# Reading an Antibody Interface, One Replacement at a Time

The target is an Immunity protein 35 domain-containing protein from Mycolicibacter; the chain shown may be one domain of it. The binder is an antibody Fv, a heavy and a light variable domain. Every structure and every outcome here is computed, the effect of each replacement being judged from a structure prediction model's view of the interface; nothing is measured.

Target sequence: MSHASAVRGAPIDPELDTVLAEHGWILVDREGWSDTYDWPPSESDTTGDVTYLIITQPVPPLRTCPYRLCLVDGERLLYSTSDALVADLDAIEAYRFQRDKANREPPLNVFVHAALR

Starting design: VH: QVQLVQSGAEVKKPGASVKVSCKASGYVFRTSDMNWVRQAPGQGLEWMGNIEIQGGKTNYNEKFKNRVTMTRDTSTSTVYMELSSLRSEDTAVYYCARTFFYRTDYWGQGTLVTVSS VL: DIVMTQSPDSLAVSLGERATINCKSSQSLYNEIFLENGLTWYQQKPGQPPKLLIYWASTRYSGVPDRFSGSGSGTDFTLTISSLQAEDVAVYYCQNMLGYPFTFGGGTKVEIK

The predicted pose of the binder on its target:
């Protein structure tokens, strides 16, 4: 996506932005109120779905859960802090969904730091 | 620039089906939900359902659950709404509308579907 | 289903005067996770799709003039146009965004008196 390479402006969460970049997450959109990152290793070869994270400004109305993760199969995880997200980050990055077997690995119950599932 | 472009007007007989397309551009397609909303002539807005683009999960208004099918094609950034067993009361303008972070902020131009014998 | 009831059905207001539109839900729209009310307001002019005005009951969408304001909580909500302009002639809809189905109110037509 050519838009991501031209994105300007400060990250909403500069410390997390650095961690995500170090791990290989790709910033794909930056609006003044949200940043969107893709995790390419998770990309489904059948649908093109890919695990992504959206970080929003922690201002009304979105102050309580500004970290929104969508796993490659569409499962959504809400995080209230970046520390909680980082605590689950290895499991998030490892997550794969085998459509033909309806199999999740790791299983969803490992995401213990999400505020709500 | 965000755009939702819908397929052209349709004229159908009772008992037929219609499939309306909505092509999205100018934003990251998979991070949003796409709604379908209809409006009969001179009437109010009626929410028909939506599709969560990542993962393809659909949520239908019970009124339409047995007659409506919503699908997405991530490779063309297009959603489809198919309504079967058409009746004259299904005559309406059908809108697609994007929801991103609880904001339904971009709407297609509308597709008039006329059902008459 | 959450039933959304708008009042009045129509409203005639002189230019520069205040227009007040009410929306009542059959259930509370308060979202305890986000600490906000899932109530959205739209403006629709003839032959056009709806335009987003207000979401989360009181948050004005980008580019919406500040004469538009939303208020209320729980089951009772109000859209206020503080000084009606000619371009504000339209039908206004509220919508439940707390939970499925995302039902609309019946609409309120605003006209110049």
């Amino acid at each position: 996506m050519s838009h991501a390479s031209a994105v300007r402006g400060a990250p909403i969460d500069p410390e997390l932005d650095t961690v995500l970049a170090e791990h290989g997450w790709i910033l794909v959109d930056r609006e003044g109120w949200s940043d969107t990152y893709d995790w390419p290793p998770s990309e489904s070869d059948t649908t093109g779905d890919v695990t992504y994270l959206i970080i929003t400004q922690p201002v009304p109305p979105l102050r309580t859960c500004p970290y929104r993760l969508c796993l490659v199969d569409g499962e959504r995880l809400l995080y209230s802090t970046s520390d909680a997200l980082v605590a689950d980050l290895d499991a998030i990055e490892a997550y794969r969904f085998q459509r033909d077997k309806a199999n999740r690995e790791p299983p969803l119950n490992v995401f213990v730091h999400a505020a709500l599932r | 620039q965000v755009q939702l472009v819908q397929s052209g007007a349709e004229v159908k007989k009772p008992g037929a089906s219609v499939k309306v397309s909505c092509k999205a551009s100018g934003y990251v397609f998979r991070t949003s939900d796409m709604n379908w909303v209809r409006q009969a002539p001179g009437q109010g807005l009626e929410w028909m359902g939506n599709i969560e683009i990542q993962g393809g999960k659909t949520n239908y208004n019970e009124k339409f659950k047995n007659r409506v099918t919503m699908t997405r094609d991530t490779s063309t950034s297009t959603v489809y709404m198919e309504l079967s067993s058409l009746r004259s009361e299904d005559t309406a303008v059908y809108y697609c509308a994007r929801t991103f972070f609880y904001r339904t902020d971009y709407w297609g131009q509308g597709t008039l579907v006329t059902v008459s014998s | 289903d959450i039933v959304m009831t708008q009042s009045p059905d129509s409203l005639a207001v002189s230019l520069g005067e205040r227009a007040t539109i009410n929306c009542k839900s059959s259930q509370s729209l308060y979202n305890e996770i986000f600490l906000e009310n899932g109530l959205t307001w739209y403006q629709q002019k003839p032959g056009q799709p709806p335009k987003l005005l207000i979401y989360w009951a009181s948050t004005r969408y980008s580019g919406v003039p500040d004469r538009f304001s939303g208020s209320g909580s729980g089951t009772d909500f109000t859209l206020t146009i503080s000084s009606l302009q000619a371009e504000d002639v339209a039908v206004y809809y509220c919508q439940n965004m707390l939970g499925y189905p995302f039902t609309f109110g019946g609409g309120t037509k605003v006209e110049i008196k």

Residues are numbered sequentially along each chain. In the starting model, heavy Arg30 and Asp33 (CDR-H1) form salt bridges with target Asp38 and Arg76. Heavy Gln54 (CDR-H2) hydrogen-bonds to the backbone of target Val50 and Leu71. Heavy Phe101 (CDR-H3) lies among target Trp33, Ile54, Thr56, Leu62 and Arg68. The light chain sits near target Pro61, Thr64 and Leu116. Each trial alters the incumbent, the best design so far.

## Trial 1: light leucine 35 to tyrosine

Problem: Light Leu35, in CDR-L1, rests against target Thr64. Does the leucine 35 to tyrosine variant represent a predicted improvement in binding to the target?

Solution: No; predicted binding is neither better nor worse, and the incumbent stays. Tyr35 still rests against Thr64. Both side chains can offer nonpolar surface there, which may be why the exchange matters little.

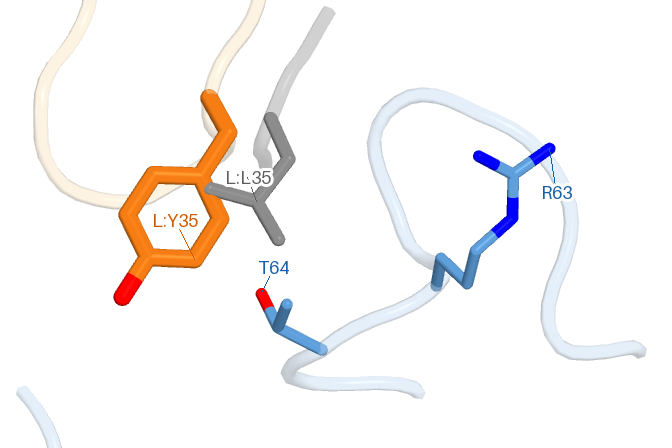
Light leucine 35 to tyrosine near target Arg63 and Thr64, with the old side chain gray, the new one orange and the target blue. Dashes in these pictures mark polar contacts in a single prediction; the text goes by what most predictions agree on, which may be fewer bonds.

## Trial 2: heavy glutamine 54 to asparagine, light isoleucine 33 to threonine, light glutamate 36 to serine

Problem: Heavy Gln54 hydrogen-bonds to the backbone of target Val50 and Leu71 and touches Asp49, Tyr52, Cys70 and Val72. In CDR-L1, light Ile33 makes a backbone hydrogen bond to Thr64 and touches Leu116, while light Glu36 meets Pro61. Quick question: do these three replacements make the binder bind better, by prediction?

Solution: Yes, predicted binding goes up, and this triple variant becomes the incumbent. Asn54 keeps both hydrogen bonds and its contacts with Tyr52 and Cys70. Thr33 and Ser36 keep their predecessors' contacts, and light Phe34 gains Leu62. The shorter amide at 54 may simply fit well, but the gain belongs to the trio.

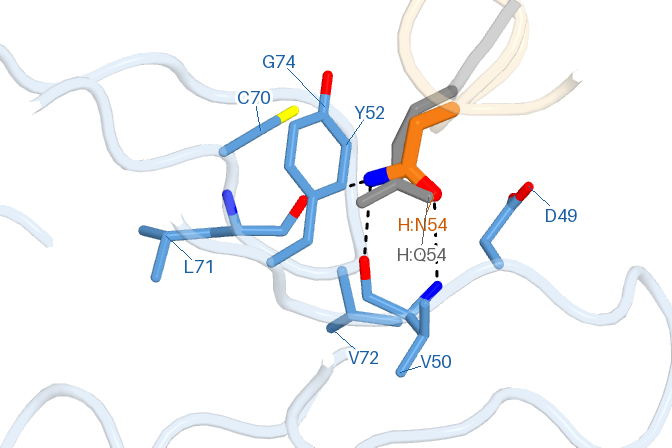
Heavy glutamine 54 to asparagine, with target Asp49, Val50, Tyr52, Cys70, Leu71, Val72 and Gly74.

## Trial 3: heavy threonine 31 to tyrosine, heavy aspartate 33 to glutamate, light tryptophan 56 to valine

Problem: Heavy Thr31 touches target Tyr52 and Ile54, heavy Asp33 pairs with Arg76, and light Trp56 (CDR-L2) covers Pro61. Should I prioritize this combination when choosing which binders to make?

Solution: No, deprioritize it; predicted binding falls by a large margin, and the incumbent stays. Glu33 keeps its salt bridge and Val56 still meets Pro61. Tyr31 reaches Val28, Thr36 and Tyr52 and hydrogen-bonds to Asp38, but heavy Arg30 loses its salt bridge with that same aspartate. Losing that charge pair may contribute, though the three replacements cannot be separated.

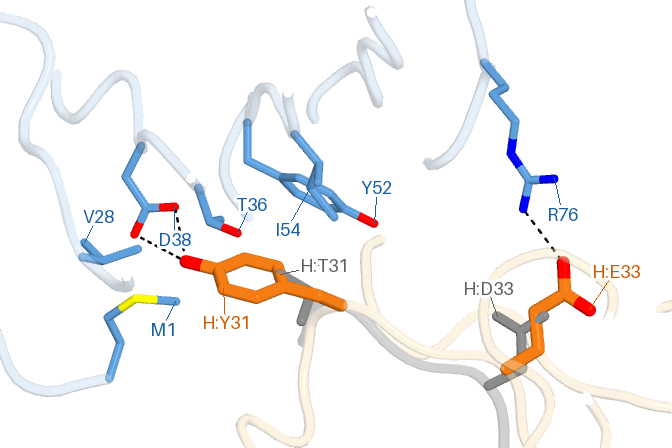
Heavy threonine 31 to tyrosine and aspartate 33 to glutamate, with target Met1, Val28, Thr36, Asp38, Tyr52, Ile54 and Arg76.

## Trial 4: heavy valine 28 to isoleucine, heavy glycine 55 to isoleucine, light leucine 35 to proline

Problem: Heavy Val28 touches target Asp29, heavy Gly55 (CDR-H2) makes a backbone hydrogen bond to Asp49, and light Leu35 rests on Thr64. Is this set a neutral change as far as predicted binding goes?

Solution: No, it's predicted to be strongly detrimental, and the incumbent stays. Ile28 keeps its contact. Ile55 now leans on Asp49 and Gly74 without the backbone hydrogen bond, and Pro35 has only a faint contact with Leu62. Next door, Asn54 loses its hydrogen bond to the Val50 backbone. A bulky residue in place of glycine may disturb this loop, but the trial does not isolate it.

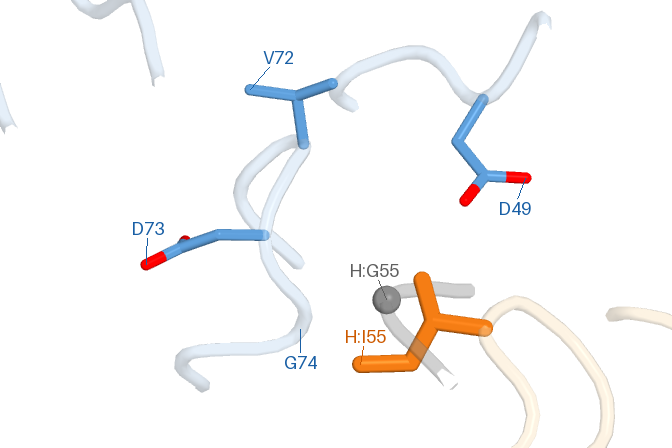
Heavy glycine 55 to isoleucine, with target Asp49, Val72, Asp73 and Gly74.

## Trial 5: heavy threonine 31 to methionine, heavy glutamate 52 to tyrosine, heavy isoleucine 53 to leucine

Problem: Heavy Thr31 touches target Tyr52 and Ile54, heavy Glu52 (CDR-H2) lies against Arg76, and heavy Ile53 only grazes Asp49. Could you kindly advise me whether this trio weakens or strengthens the predicted grip on the target?

Solution: Weakens it, and by a lot in the model; the incumbent stays. Met31 touches Thr36 and Tyr52, the new heavy Tyr52 still covers Arg76, and Leu53 remains marginal. Heavy Val28 loses Asp29 and Asn54 loses Cys70. These modest shifts do not explain so large a drop.

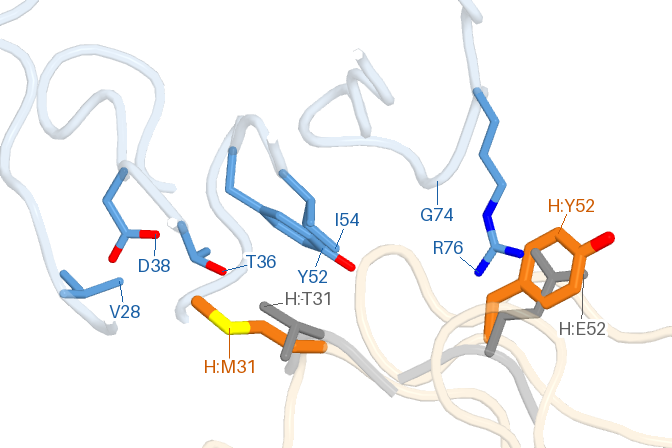
Heavy threonine 31 to methionine and glutamate 52 to tyrosine, with target Val28, Thr36, Asp38, Tyr52, Ile54, Gly74 and Arg76.

## Trial 6: heavy arginine 30 to aspartate

Problem: Heavy Arg30 forms a salt bridge with target Asp38 and also touches Val50. Does the arginine 30 to aspartate variant represent a predicted improvement in binding?

Solution: No, a regression, and a large one by prediction; the incumbent stays. The model no longer settles on a trustworthy placement, so there are no new contacts to read. The likely reason is charge: an aspartate here would face Asp38 with repulsion instead of attraction.

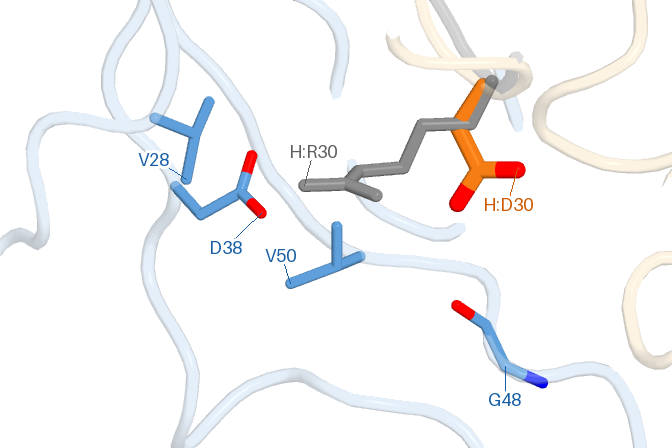
Heavy arginine 30 to aspartate, laid onto the earlier design's pose, with target Val28, Asp38, Gly48 and Val50.

## Trial 7: heavy threonine 31 to valine, heavy glycine 55 to arginine, heavy phenylalanine 101 to arginine

Problem: Heavy Thr31 touches target Tyr52 and Ile54, and heavy Gly55 makes its backbone hydrogen bond to Asp49. Heavy Phe101 sits among Trp33, Ile54, Thr56, Leu62 and Arg68. Quick question: does this combination make the binder bind the target better, by prediction?

Solution: No, it is predicted to bind far worse, and the incumbent stays. Again the model gives no reliable placement. Arg101 would bring positive charge to a largely nonpolar patch that also holds Arg68, a plausible problem, but the share of each replacement is unknown.

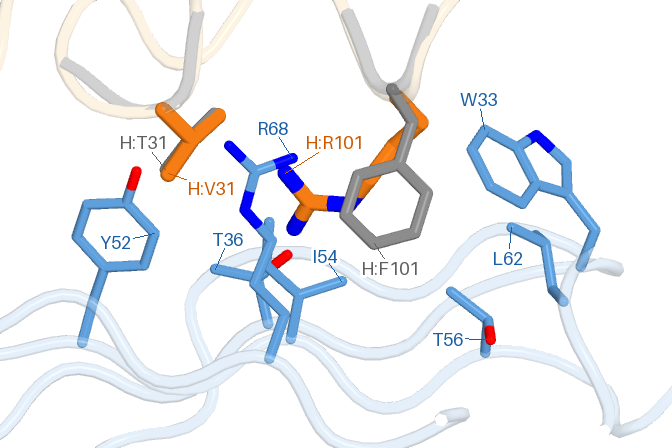
Heavy phenylalanine 101 to arginine and threonine 31 to valine, laid onto the earlier design's pose, with target Trp33, Thr36, Tyr52, Ile54, Thr56, Leu62 and Arg68.

## Trial 8: heavy arginine 30 to leucine, heavy aspartate 33 to leucine, heavy phenylalanine 101 to aspartate

Problem: Heavy Arg30 and Asp33 hold salt bridges with target Asp38 and Arg76, and heavy Phe101 fills the patch around Trp33 and Ile54. Should I prioritize this set when choosing which binders to make?

Solution: No, deprioritize it; predicted binding falls plainly, and the incumbent stays. Leu30 keeps only Val50, and Leu33 has little hold on Arg76. Asp101 gains a salt bridge with Arg68 but gives up Trp33, Ile54, Thr56 and Leu62. One new charge pair probably does not repay two lost ones and the nonpolar contacts.

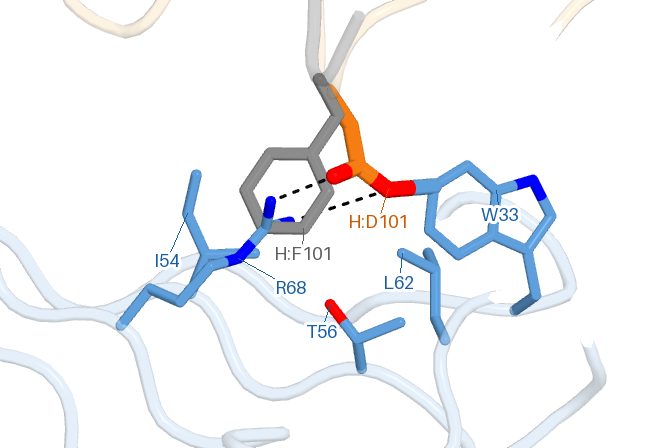
Heavy phenylalanine 101 to aspartate, with target Trp33, Ile54, Thr56, Leu62 and Arg68.

## Trial 9: heavy valine 28 to glutamate, heavy asparagine 54 to leucine, light serine 36 to glycine

Problem: Heavy Val28 touches target Asp29, heavy Asn54 hydrogen-bonds to the backbone of Val50 and Leu71, and light Ser36 meets Pro61. Is this trio neutral as far as predicted binding goes?

Solution: No, it's detrimental, with a large predicted loss; the incumbent stays. The model offers no dependable placement. Leucine cannot make asparagine's side-chain hydrogen bonds, and Glu28 would put like charge near Asp29; either may matter.

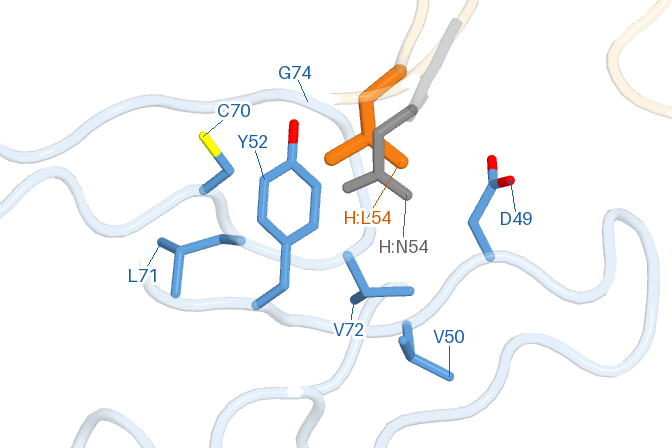
Heavy asparagine 54 to leucine, with target Asp49, Val50, Tyr52, Cys70, Leu71, Val72 and Gly74.

## Trial 10: heavy asparagine 54 to arginine

Problem: Heavy Asn54 pairs its two backbone-directed hydrogen bonds with contacts to target Tyr52 and Cys70. Could you kindly advise me whether arginine here weakens or strengthens the predicted grip?

Solution: Weakens it greatly, by prediction, and the incumbent stays. No reliable placement emerges. Arginine can hydrogen-bond, so its greater length and its charge are the likelier misfit.

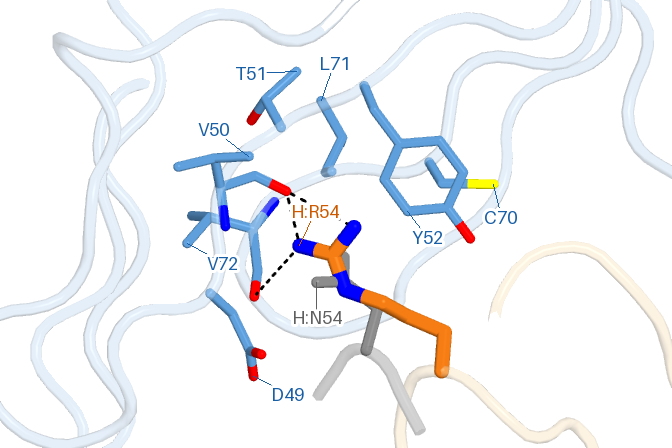
Heavy asparagine 54 to arginine, with target Asp49, Val50, Thr51, Tyr52, Cys70, Leu71 and Val72.

## Trial 11: heavy asparagine 54 to methionine

Problem: The same Asn54, with the same hydrogen bonds to the backbone of target Val50 and Leu71, is replaced by an uncharged, nonpolar side chain. Does the methionine variant represent a predicted improvement?

Solution: No, a regression, again large in the model; the incumbent stays. Met54 touches more residues than before: Asp49, Val50, Tyr52, Cys70 and Val72. Yet both hydrogen bonds vanish, and heavy Thr74 loses its own to the Thr47 backbone. Extra nonpolar contact apparently does not replace lost polar pairing.

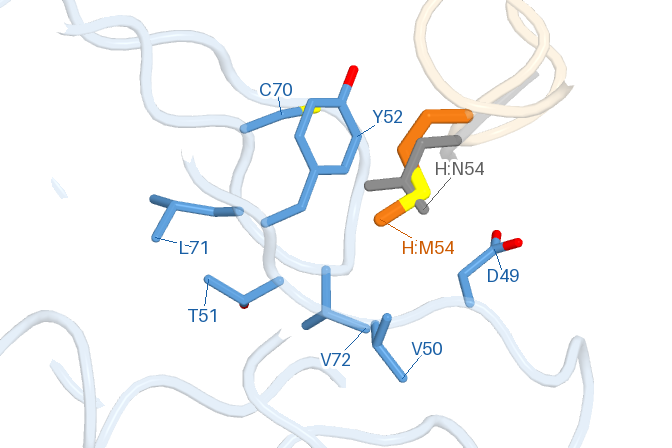
Heavy asparagine 54 to methionine, with target Asp49, Val50, Thr51, Tyr52, Cys70, Leu71 and Val72.

## Trial 12: heavy glutamate 52 to tryptophan

Problem: Heavy Glu52 lies against target Arg76, which heavy Asp33 also engages. Quick question: does tryptophan at 52 make the binder bind better, by prediction?

Solution: No, predicted binding stays about the same, and the incumbent keeps its glutamate. Trp52 still covers Arg76. A large aromatic ring can sit favorably against a positive charge, which may offset the lost negative one.

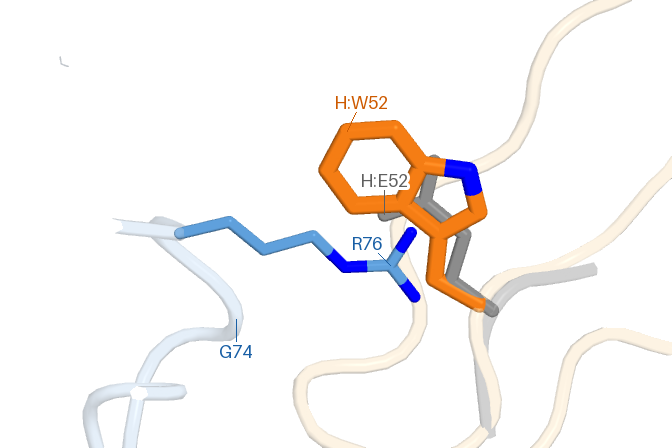
Heavy glutamate 52 to tryptophan, with target Gly74 and Arg76.

## Trial 13: heavy isoleucine 53 to phenylalanine, heavy asparagine 54 to leucine, light phenylalanine 34 to leucine

Problem: Heavy Ile53 only grazes target Asp49, while heavy Asn54 holds its two hydrogen bonds. Light Phe34 (CDR-L1) nestles among Pro61, Leu62, Cys65 and Leu78. Should I prioritize this combination when choosing which binders to make?

Solution: No, deprioritize it; predicted binding falls steeply, and the incumbent stays. The placement is again unreliable. Leu54's inability to hydrogen-bond is a likely contributor, but the other two replacements cannot be cleared.

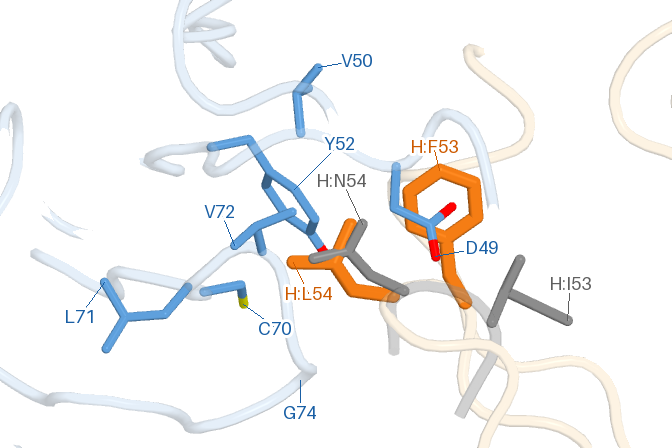
Heavy asparagine 54 to leucine and isoleucine 53 to phenylalanine, with target Asp49, Val50, Tyr52, Cys70, Leu71, Val72 and Gly74.

## Trial 14: light threonine 33 to isoleucine

Problem: Light Thr33 makes a backbone hydrogen bond to target Thr64 and touches Leu116. Is a return to isoleucine neutral as far as predicted binding goes?

Solution: Yes, neutral by prediction, and the incumbent keeps threonine. Ile33 retains the hydrogen bond and touches Cys65 instead of Leu116. Since that bond comes from the backbone, it plausibly tolerates either side chain.

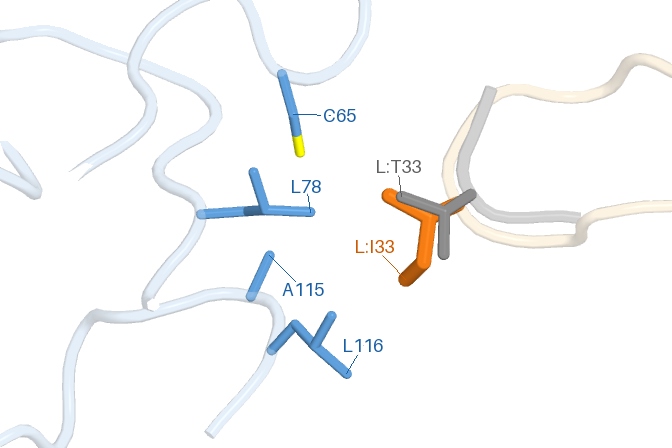
Light threonine 33 to isoleucine, with target Cys65, Leu78, Ala115 and Leu116.

## Trial 15: heavy phenylalanine 101 to leucine

Problem: Heavy Phe101 touches target Trp33, Ile54, Thr56, Leu62 and Arg68. Could you kindly advise me whether leucine here weakens or strengthens the predicted grip?

Solution: Strengthens it, by prediction, and this variant becomes the incumbent. Leu101 keeps every one of those contacts except Leu62, which heavy Tyr102 now takes up while also hydrogen-bonding to Arg68. A smaller nonpolar side chain may leave room for its neighbor to contribute.

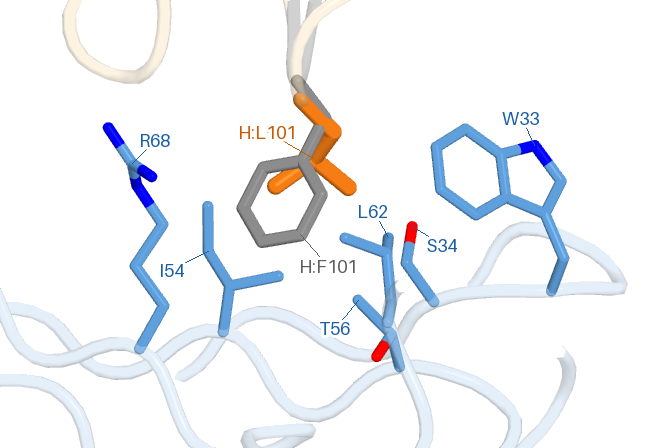
Heavy phenylalanine 101 to leucine, with target Trp33, Ser34, Ile54, Thr56, Leu62 and Arg68.

## The final design

The overall best is the Trial 15 design, predicted to bind better than the start. It carries four replacements: heavy glutamine 54 to asparagine and phenylalanine 101 to leucine, and light isoleucine 33 to threonine and glutamate 36 to serine.

Final design: VH: QVQLVQSGAEVKKPGASVKVSCKASGYVFRTSDMNWVRQAPGQGLEWMGNIEINGGKTNYNEKFKNRVTMTRDTSTSTVYMELSSLRSEDTAVYYCARTFLYRTDYWGQGTLVTVSS VL: DIVMTQSPDSLAVSLGERATINCKSSQSLYNETFLSNGLTWYQQKPGQPPKLLIYWASTRYSGVPDRFSGSGSGTDFTLTISSLQAEDVAVYYCQNMLGYPFTFGGGTKVEIK

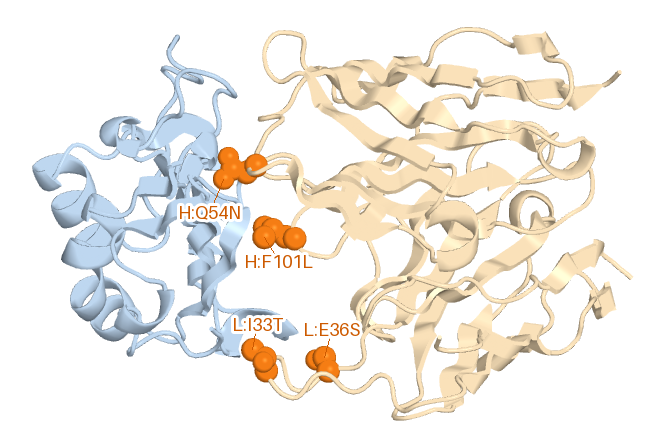
The whole final complex, target pale blue and binder pale orange, with the side chains that differ from the start as orange spheres.

## What this target wants from a binder

The predictions favor charge matched to charge on CDR-H1: a positive side chain at heavy 30 for target Asp38, and a negative one at heavy 33 for Arg76. Aspartate at 30 fails alone; the evidence at 33 comes only from combinations.

Heavy 54 is the clearest lesson. It favors a short amide that hydrogen-bonds to the backbone of target Val50 and Leu71. Arginine and methionine each fail alone, and leucine fails in both combinations that include it.

Heavy 101 favors a nonpolar side chain, with leucine predicted better than phenylalanine; charged residues there appear only in losing combinations. Glycine at heavy 55 and threonine at heavy 31 look worth keeping, though neither is tested alone.

Some positions are forgiving. Heavy 52 accepts tryptophan, light 35 accepts tyrosine, and light 33 accepts threonine or isoleucine, all with little predicted change. Light Phe34 and Trp56 supply nonpolar contact around Pro61, but their individual worth remains unsettled.

What to avoid, then, is reversing a charge opposite Asp38, or trading the hydrogen bonds at heavy 54 for bulk or grease.